The target is a C2 domain-containing protein from Brassicaceae.

Target sequence: MRGKKIIITDEDVKLLVTIIGTIGVTNGRPYQYKVEAWTNENEKYETKVVPTEGDPEFDEELQIFQDKNFPAQSLYVDVFKTNSIGTYFVGRGVTLLPTVKGVDFYREVELSGPEETGFLQLSLNLMEFEILGYVST

Starting binder sequence: SGIHYGPNRTPEQNAADEAELRELNRQGIQAYQDFNEGLRQAKERAEREGMSAEKLRKIQLEIVDAYLEIRMGLARQFRATIRRMRQ

The two are predicted to dock like this:
């Protein structure tokens, strides 16, 4: 379904981020929701858009490249919602990267924004491979 | 911690679901350990049999794919449990 192939070059490290859904973000009105996630401001990743009147369920994996020589310490997430009038910033969350590799860690990350104390449900897996040449199609 | 439970949950239901999450995490750790051992064994076999680098790479990618399938299955069960805890 989502992002199941991993592009692996020599000694690559990837942070696998599963964006699951939100808690307490909806106000009951219809919006289209999107999450942006990054460890490097110059390389942001985003989910597909999820239209809903409730808390969105993304269930989408993002594969964030990590520099093996300068590993990031934190994951940042921004949640946006869009209707016919415009796009609105819901909030930003921050969480530490795991230090144990190859294990999924579930987090409910508090979002800070203009109105809400809602949460983003995600899991993190810091994965390291030494296997050459698997190209995503 | 920060797990949010639904309004109709009993302490017993919450404890059971939390135990399931711990068990899924344990299975994930075991699957990753088995995956790494599989890669090590493939490399030893390649040396023993004089296997080409191309053939070894193919076997290692198959081991990666098998691991990722297991991980995805565990992740689906984890998410299902999380959603059940919210009800």
């Amino acid at each position: 379904m989502r992002g199941k192939k991993i592009i692996i070059t020599d000694e690559d490290v990837k942070l696998l981020v599963t964006i699951i859904g939100t808690i307490g973000v909806t106000n009951g009105r219809p919006y289209q929701y999107k999450v942006e996630a990054w460890t490097n401001e110059n390389e942001k990743y985003e989910t597909k858009v999820v239209p809903t009147e409730g808390d969105p369920e993304f269930d989408e994996e993002l594969q964030i490249f990590q520099d093996k020589n300068f590993p990031a310490q934190s994951l940042y997430v921004d949640v946006f919602k869009t209707n016919s009038i415009g796009t609105y910033f819901v909030g930003r969350g921050v969480t530490l990267l795991p230090t144990v590799k190859g294990v999924d860690f579930y987090r409910e990350v508090e979002l800070s924004g203009p109105e809400e104390t809602g949460f983003l449900q995600l899991s993190l897996n810091l994965m390291e491979f030494e296997i050459l040449g698997y190209v995503s199609t | 911690s920060g797990i949010h439970y639904g309004p109709n949950r009993t302490p017993e239901q919450n404890a059971a679901d939390e135990a399931e999450l711990r068990e899924l995490n344990r299975q994930g750790i075991q699957a990753y350990q088995d995956f790494n051992e599989g890669l090590r064994q493939a490399k030893e076999r390649a040396e023993r049999e004089g296997m080409s680098a191309e053939k070894l790479r193919k076997i290692q990618l198959e081991i990666v794919d098998a691991y990722l399938e297991i991980r995805m299955g565990l992740a689906r069960q984890f998410r299902a449990t999380i959603r059940r805890m919210r009800q």

All structures and binding changes described here are computed predictions, not experimental observations.

When introduced into the starting binder, A53P is predicted to have essentially no effect on binding. Ala53, in the binder's second helix, has no lasting contact with the target, whereas proline rests against target Tyr134. That extra contact appears to be worth little, and the starting design remains the running best.

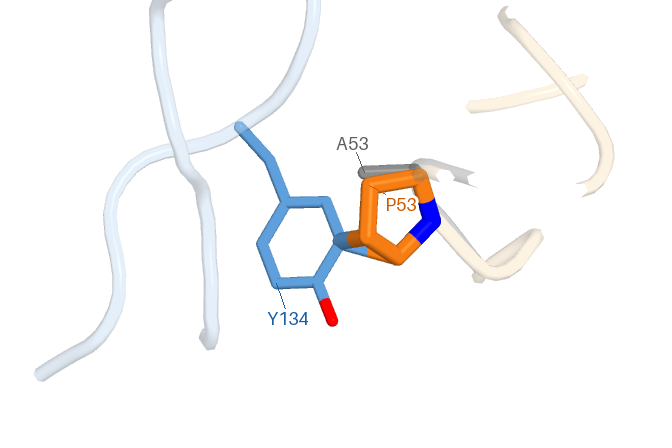
A53P beside target Tyr134, with the old binder laid onto the new pose, the old side chain in gray, the new one in orange and the target residue in blue. Only one of the repeated predictions is pictured each time, with dashes for its possible hydrogen bonds; only those that persist from model to model count as bonds in the text.

A75H counts as a big winner for predicted binding. Ala75, also in helix 2, makes no stable contact, but histidine reaches far enough to hydrogen-bond with target Thr18 and Asp104. Binder Asn25 also gains a hydrogen bond to the backbone of that aspartate, and binder Phe78 settles against it. The likely benefit is that an unused position now bridges polar groups on a target strand and loop. This candidate becomes the running best.

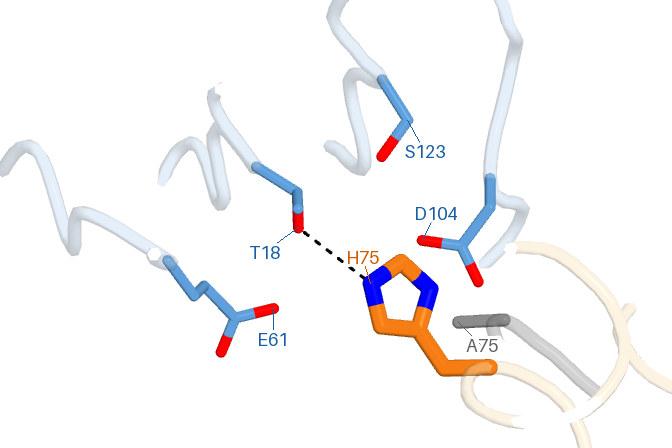
A75H with target Thr18, Glu61, Asp104 and Ser123.

For H4R+H75K, predicted affinity falls far below that of the running best. In the binder's N-terminal loop, His4 lies against target Ile23, Glu108 and Phe119 and hydrogen-bonds to the glutamate. Arginine forms a salt bridge with that glutamate but leaves Ile23. At binder position 75, lysine keeps the bond to target Thr18 and pairs with Glu61, but no longer hydrogen-bonds to Asp104. The new charge pairs seem a poor substitute for the fit of the histidine rings, though this candidate cannot divide the blame. Neither edit is kept.

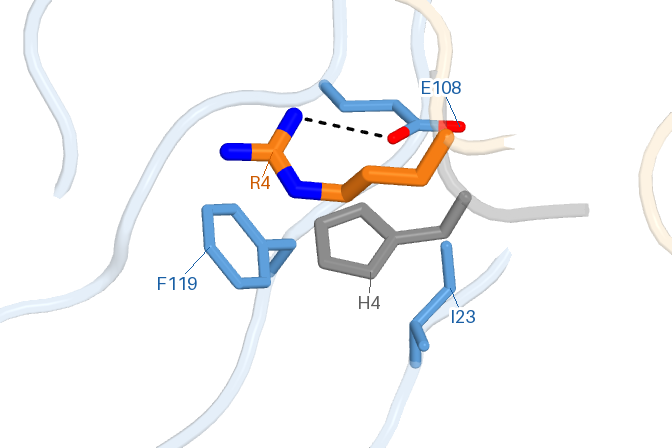
H4R with target Ile23, Glu108 and Phe119.

The modelled complex with the binder bearing D65W is likely looser than with the running best. Asp65 in helix 2 has no consistent partner on the target, and tryptophan only grazes target Ser136, while binder Ile82 loses touch with target Ile20. A large hydrophobic ring with so little to cover may be a poor trade for a charged group, but the contacts offer no firm explanation. Asp65 stays.

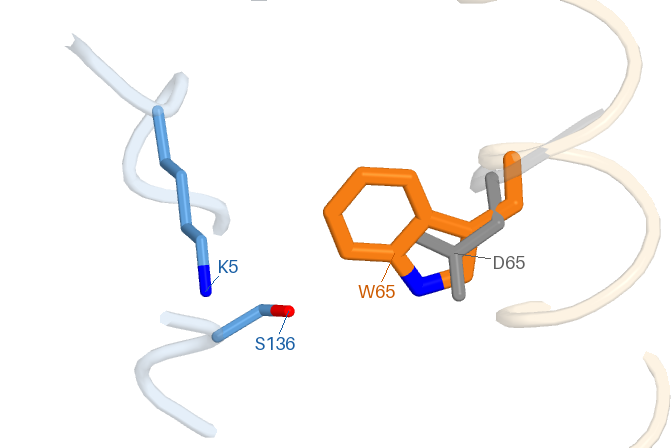
D65W with target Lys5 and Ser136.

Introducing Y67M is predicted to impair binding. Tyr67 in helix 2 lies against Met127 and Phe129 on a target strand, whereas methionine only brushes the first of these. The broad, rigid ring probably covers this hydrophobic patch better than a flexible chain does. Binder Tyr32 picks up a contact with target Met127, apparently without making up the loss, and the edit is dropped.

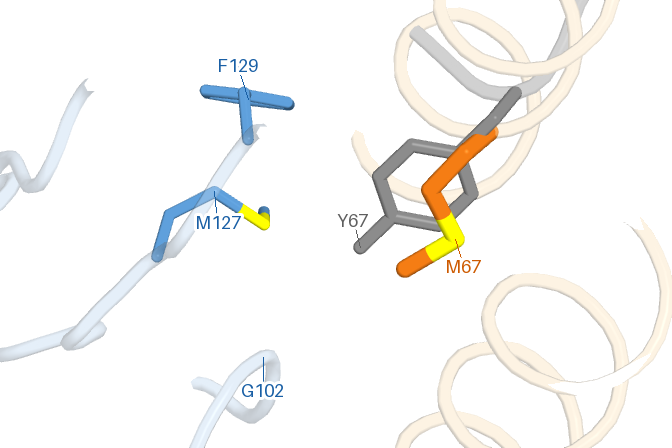
Y67M with target Gly102, Met127 and Phe129.

H4R+A19E rates as a heavy loser for computed binding. Binder Arg4 keeps the backbone hydrogen bond to target Glu108, but gives up histidine's side-chain bond to it and the contact with target Ile23. Position 19, in the binder's first helix, does not engage the target as either alanine or glutamate. Binder Asn25 and Ile82 also lose their respective holds on target Asp104 and Ile20. These losses suggest a poorer fit, although an indirect cost of A19E cannot be excluded. Both edits are discarded.

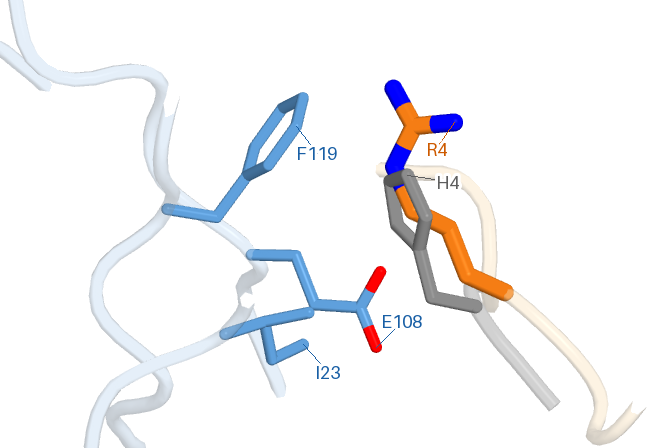
The H4R edit of H4R+A19E, with target Ile23, Glu108 and Phe119.

With R79I, predicted affinity improves over the running best. Arg79 in helix 2 only skims target Thr18 and Asp59, while isoleucine sits against Thr18 and Ile20. A compact, branched hydrophobic side chain seems to suit these neighbours on the target strand better than a long charged one. A helical turn away, binder Arg83 gains a hydrogen bond to the backbone of target Ile20 and packing against Glu57. R79I joins A75H in the running best.

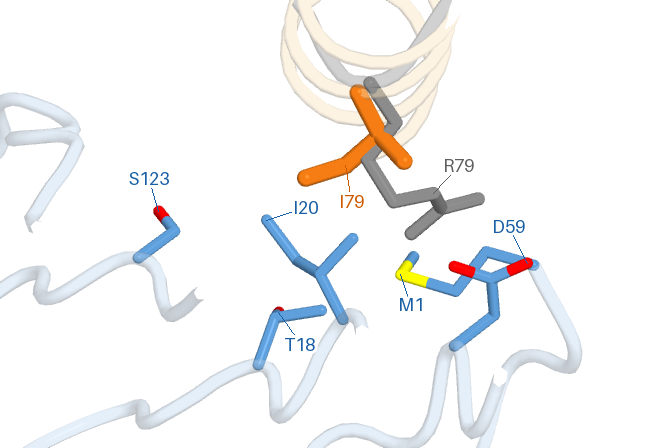
R79I with target Met1, Thr18, Ile20, Asp59 and Ser123.

The complex formed with H4R as the only new edit is expected to be looser than with the running best. The binder's arginine retains the backbone bond to target Glu108 and the packing against Glu108 and Phe119, and it forms a salt bridge with the glutamate. Once again, however, contact with target Ile23 disappears. With the edit isolated, it appears that histidine's combination of ring packing and hydrogen bonding is worth more than an exposed charge pair. His4 is retained.

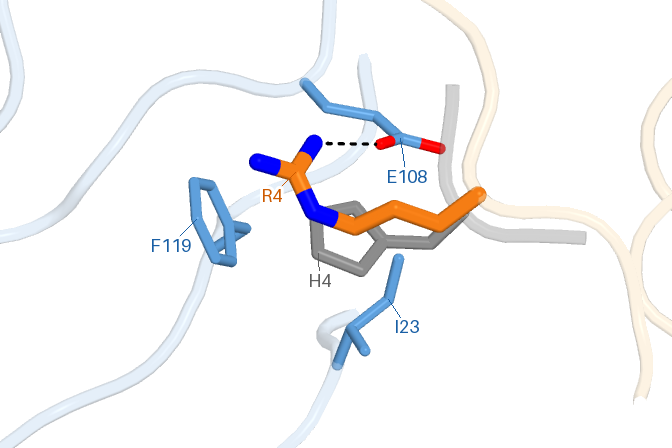
H4R as a single edit, with target Ile23, Glu108 and Phe119.

When placed in this binder, F78W is predicted to impair binding severely. Phe78 in helix 2 rests on target Asp104 and Tyr106, and tryptophan extends that footprint to Phe105 and Ser123. Elsewhere, binder Asn25, Arg71 and Ile79 lose their packing against target Val103, Met127 and Thr18, respectively. The larger ring may wedge the surfaces apart, touching more of the target at the expense of the surrounding interface. Phe78 stays.

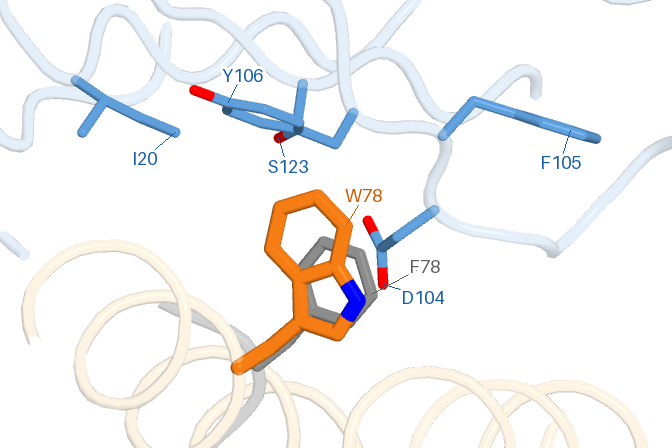
F78W with target Ile20, Asp104, Phe105, Tyr106 and Ser123.

I82W is a loser for predicted binding by a wide margin. Ile82 in helix 2 meets target Tyr106, while tryptophan also reaches Ile20, Arg107, Glu108 and Gln121. Binder His75 gains contacts too, but in helix 1, Asn25 and Tyr32 lose their hydrogen bonds to the target backbone at Asp104 and Glu128. Extra bulk on one helix plausibly shifts the binder enough to unseat the other. The edit is not carried forward.

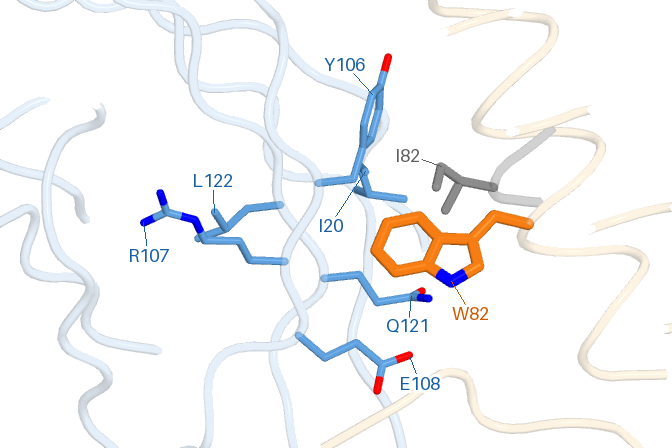
I82W with target Ile20, Tyr106, Arg107, Glu108, Gln121 and Leu122.

For Q60A, computed affinity is diminished relative to the running best. Gln60 in helix 2 lies along Ile131 in a target loop, whereas alanine contacts the adjacent Leu132 instead. Binder Leu68 also parts from target Ile6. Glutamine's length probably provides packing that a methyl group cannot replace, so Gln60 is kept.

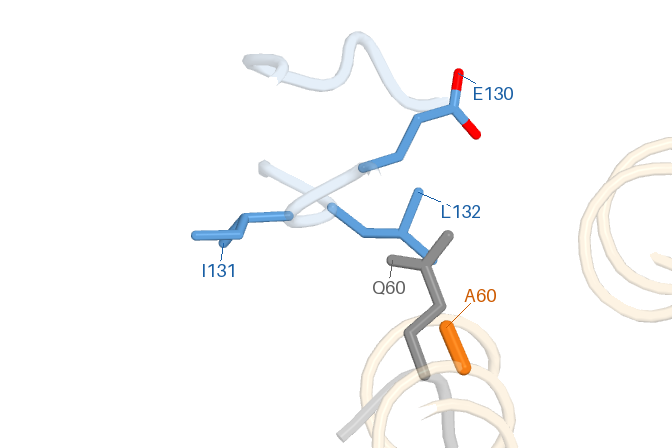
Q60A with target Glu130, Ile131 and Leu132.

The modelled complex bearing A53P, now on top of A75H+R79I, is likely about as tight as with the running best. The binder's alanine grazes target Leu132, and proline grazes Tyr134 instead. Exchanging one marginal contact for another fits the neutral result, and the running best is unchanged.

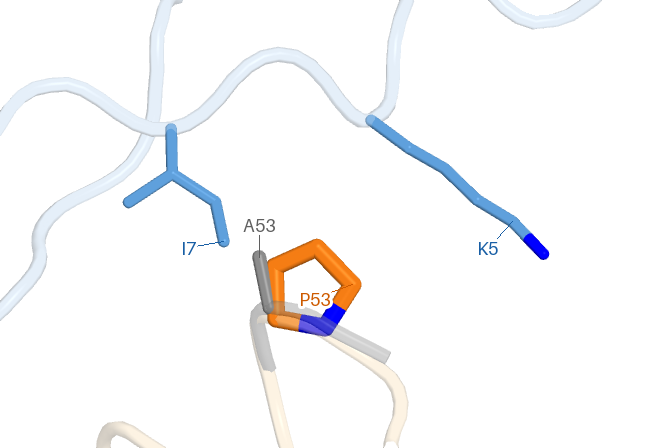
A53P with target Lys5 and Ile7.

Introduced together, I3R+H4R are predicted to weaken binding. In the binder's loop, Ile3 leans on target Tyr106 and His4 engages target Ile23, Glu108 and Phe119. Neither arginine holds a lasting contact, so the loop appears to lose its anchorage. Gains elsewhere, including a salt bridge from binder Arg86 to target Glu108, do not seem to compensate. Both edits are dropped.

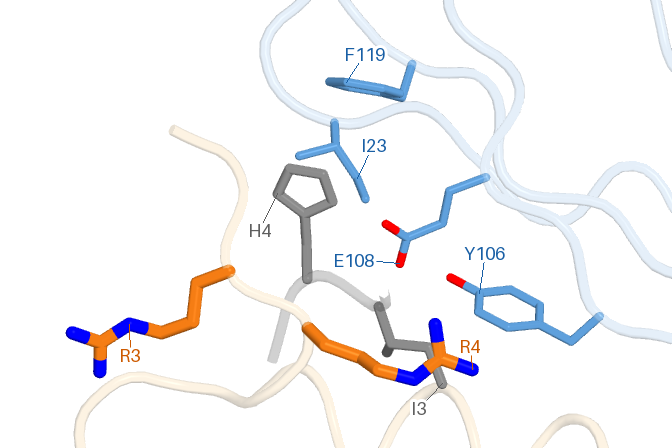
I3R+H4R with target Ile23, Tyr106, Glu108 and Phe119.

N25Q+I29L comes out a winner for predicted binding. Both helix 1 positions contact Val103 in a target loop before and after the change, and glutamine preserves asparagine's hydrogen bond to the backbone of target Asp104. The new contacts arise in helix 2, where Phe78 reaches target Phe105 and Ile82 reaches target Ile20. A longer amide and a differently branched hydrophobic side chain may let both helices seat better, but neither edit can be credited alone. The pair enters the running best.

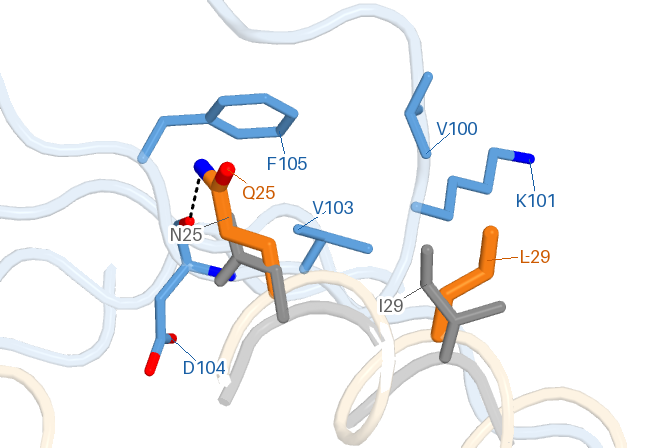
N25Q+I29L with target Val100, Lys101, Val103, Asp104 and Phe105.

With G2R+R71Y, predicted affinity stays about level with the running best. Binder loop position 2 makes only glancing contact with target Glu108 as either residue. Arg71 in helix 2 forms salt bridges with target Glu61 and Asp104 and rests against Met127. Tyrosine gives up the salt bridges, but hydrogen-bonds to Asp104 and spreads its packing to target Ile6, Leu16 and Asn125. Added packing may offset the lost charge pairing, though the two edits are not tested separately. Neither is adopted.

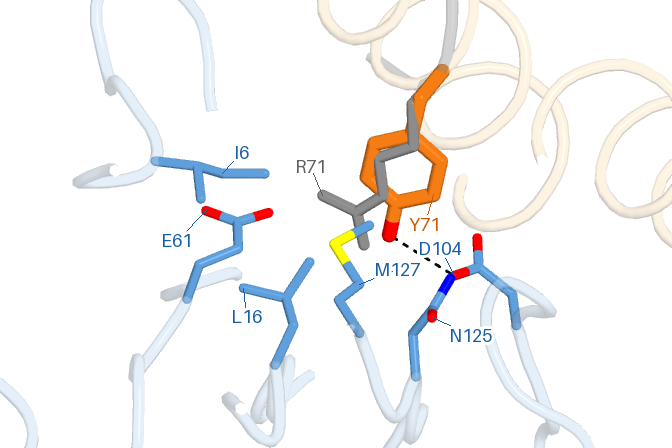
R71Y with target Ile6, Leu16, Glu61, Asp104, Asn125 and Met127.

The complex with A53P added to the current running best is expected to be little different in strength. Alanine and proline at this helix 2 position both just brush target Leu132, consistent with a site at the rim of the interface. Ala53 stays.

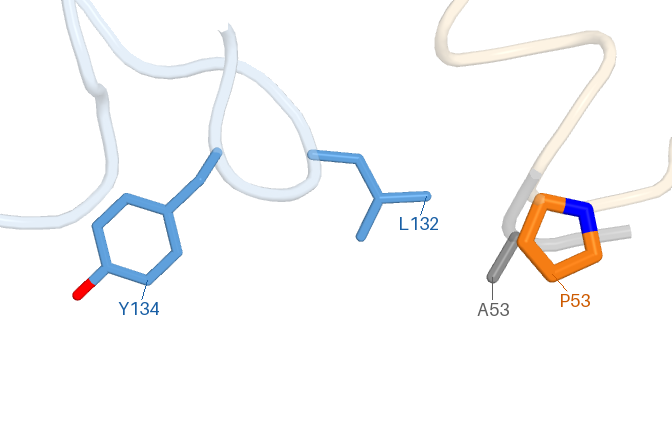
A53P with target Leu132 and Tyr134.

The best design overall carries N25Q+I29L+A75H+R79I. It is predicted to bind far better than the starting binder, and its interface is modelled with confidence.

Final binder sequence: SGIHYGPNRTPEQNAADEAELRELQRQGLQAYQDFNEGLRQAKERAEREGMSAEKLRKIQLEIVDAYLEIRMGLHRQFIATIRRMRQ

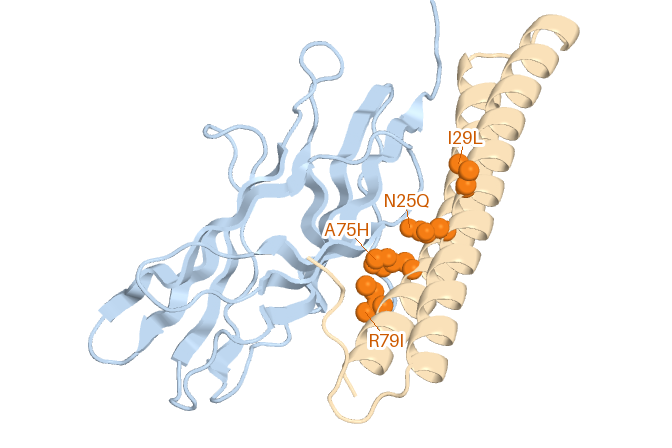
The whole final complex, with the target in pale blue, the binder in pale orange and the side chains that differ from the start as orange spheres.

Against this target, the predictions favor a binder whose second helix matches the alternating polar and hydrophobic patches across the target's strands. Histidine at binder position 75, bonding to target Thr18 and Asp104, gives the largest predicted gain, and isoleucine at 79 suits target Thr18 and Ile20. Along the same helix, the models prefer tyrosine to methionine at 67, over target Met127, and glutamine to alanine at 60, beside target Ile131. Binder Phe78 and Ile82 supply hydrophobic packing of suitable size around target Tyr106. Binder Arg71 and Arg83 meet acidic target residues, although tyrosine at 71 is tolerated alongside G2R.

Outside that helix, the predictions favor glutamine at binder position 25 together with leucine at 29, against target Val103 and Asp104, and histidine at 4 to hold the loop against target Ile23, Glu108 and Phe119. They argue against arginine at binder position 4, against tryptophan at 65, and strongly against tryptophan at 78 or 82, while proline at 53 offers no advantage. In these models, a new salt bridge or a larger footprint tends not to pay when it displaces contacts that already fit.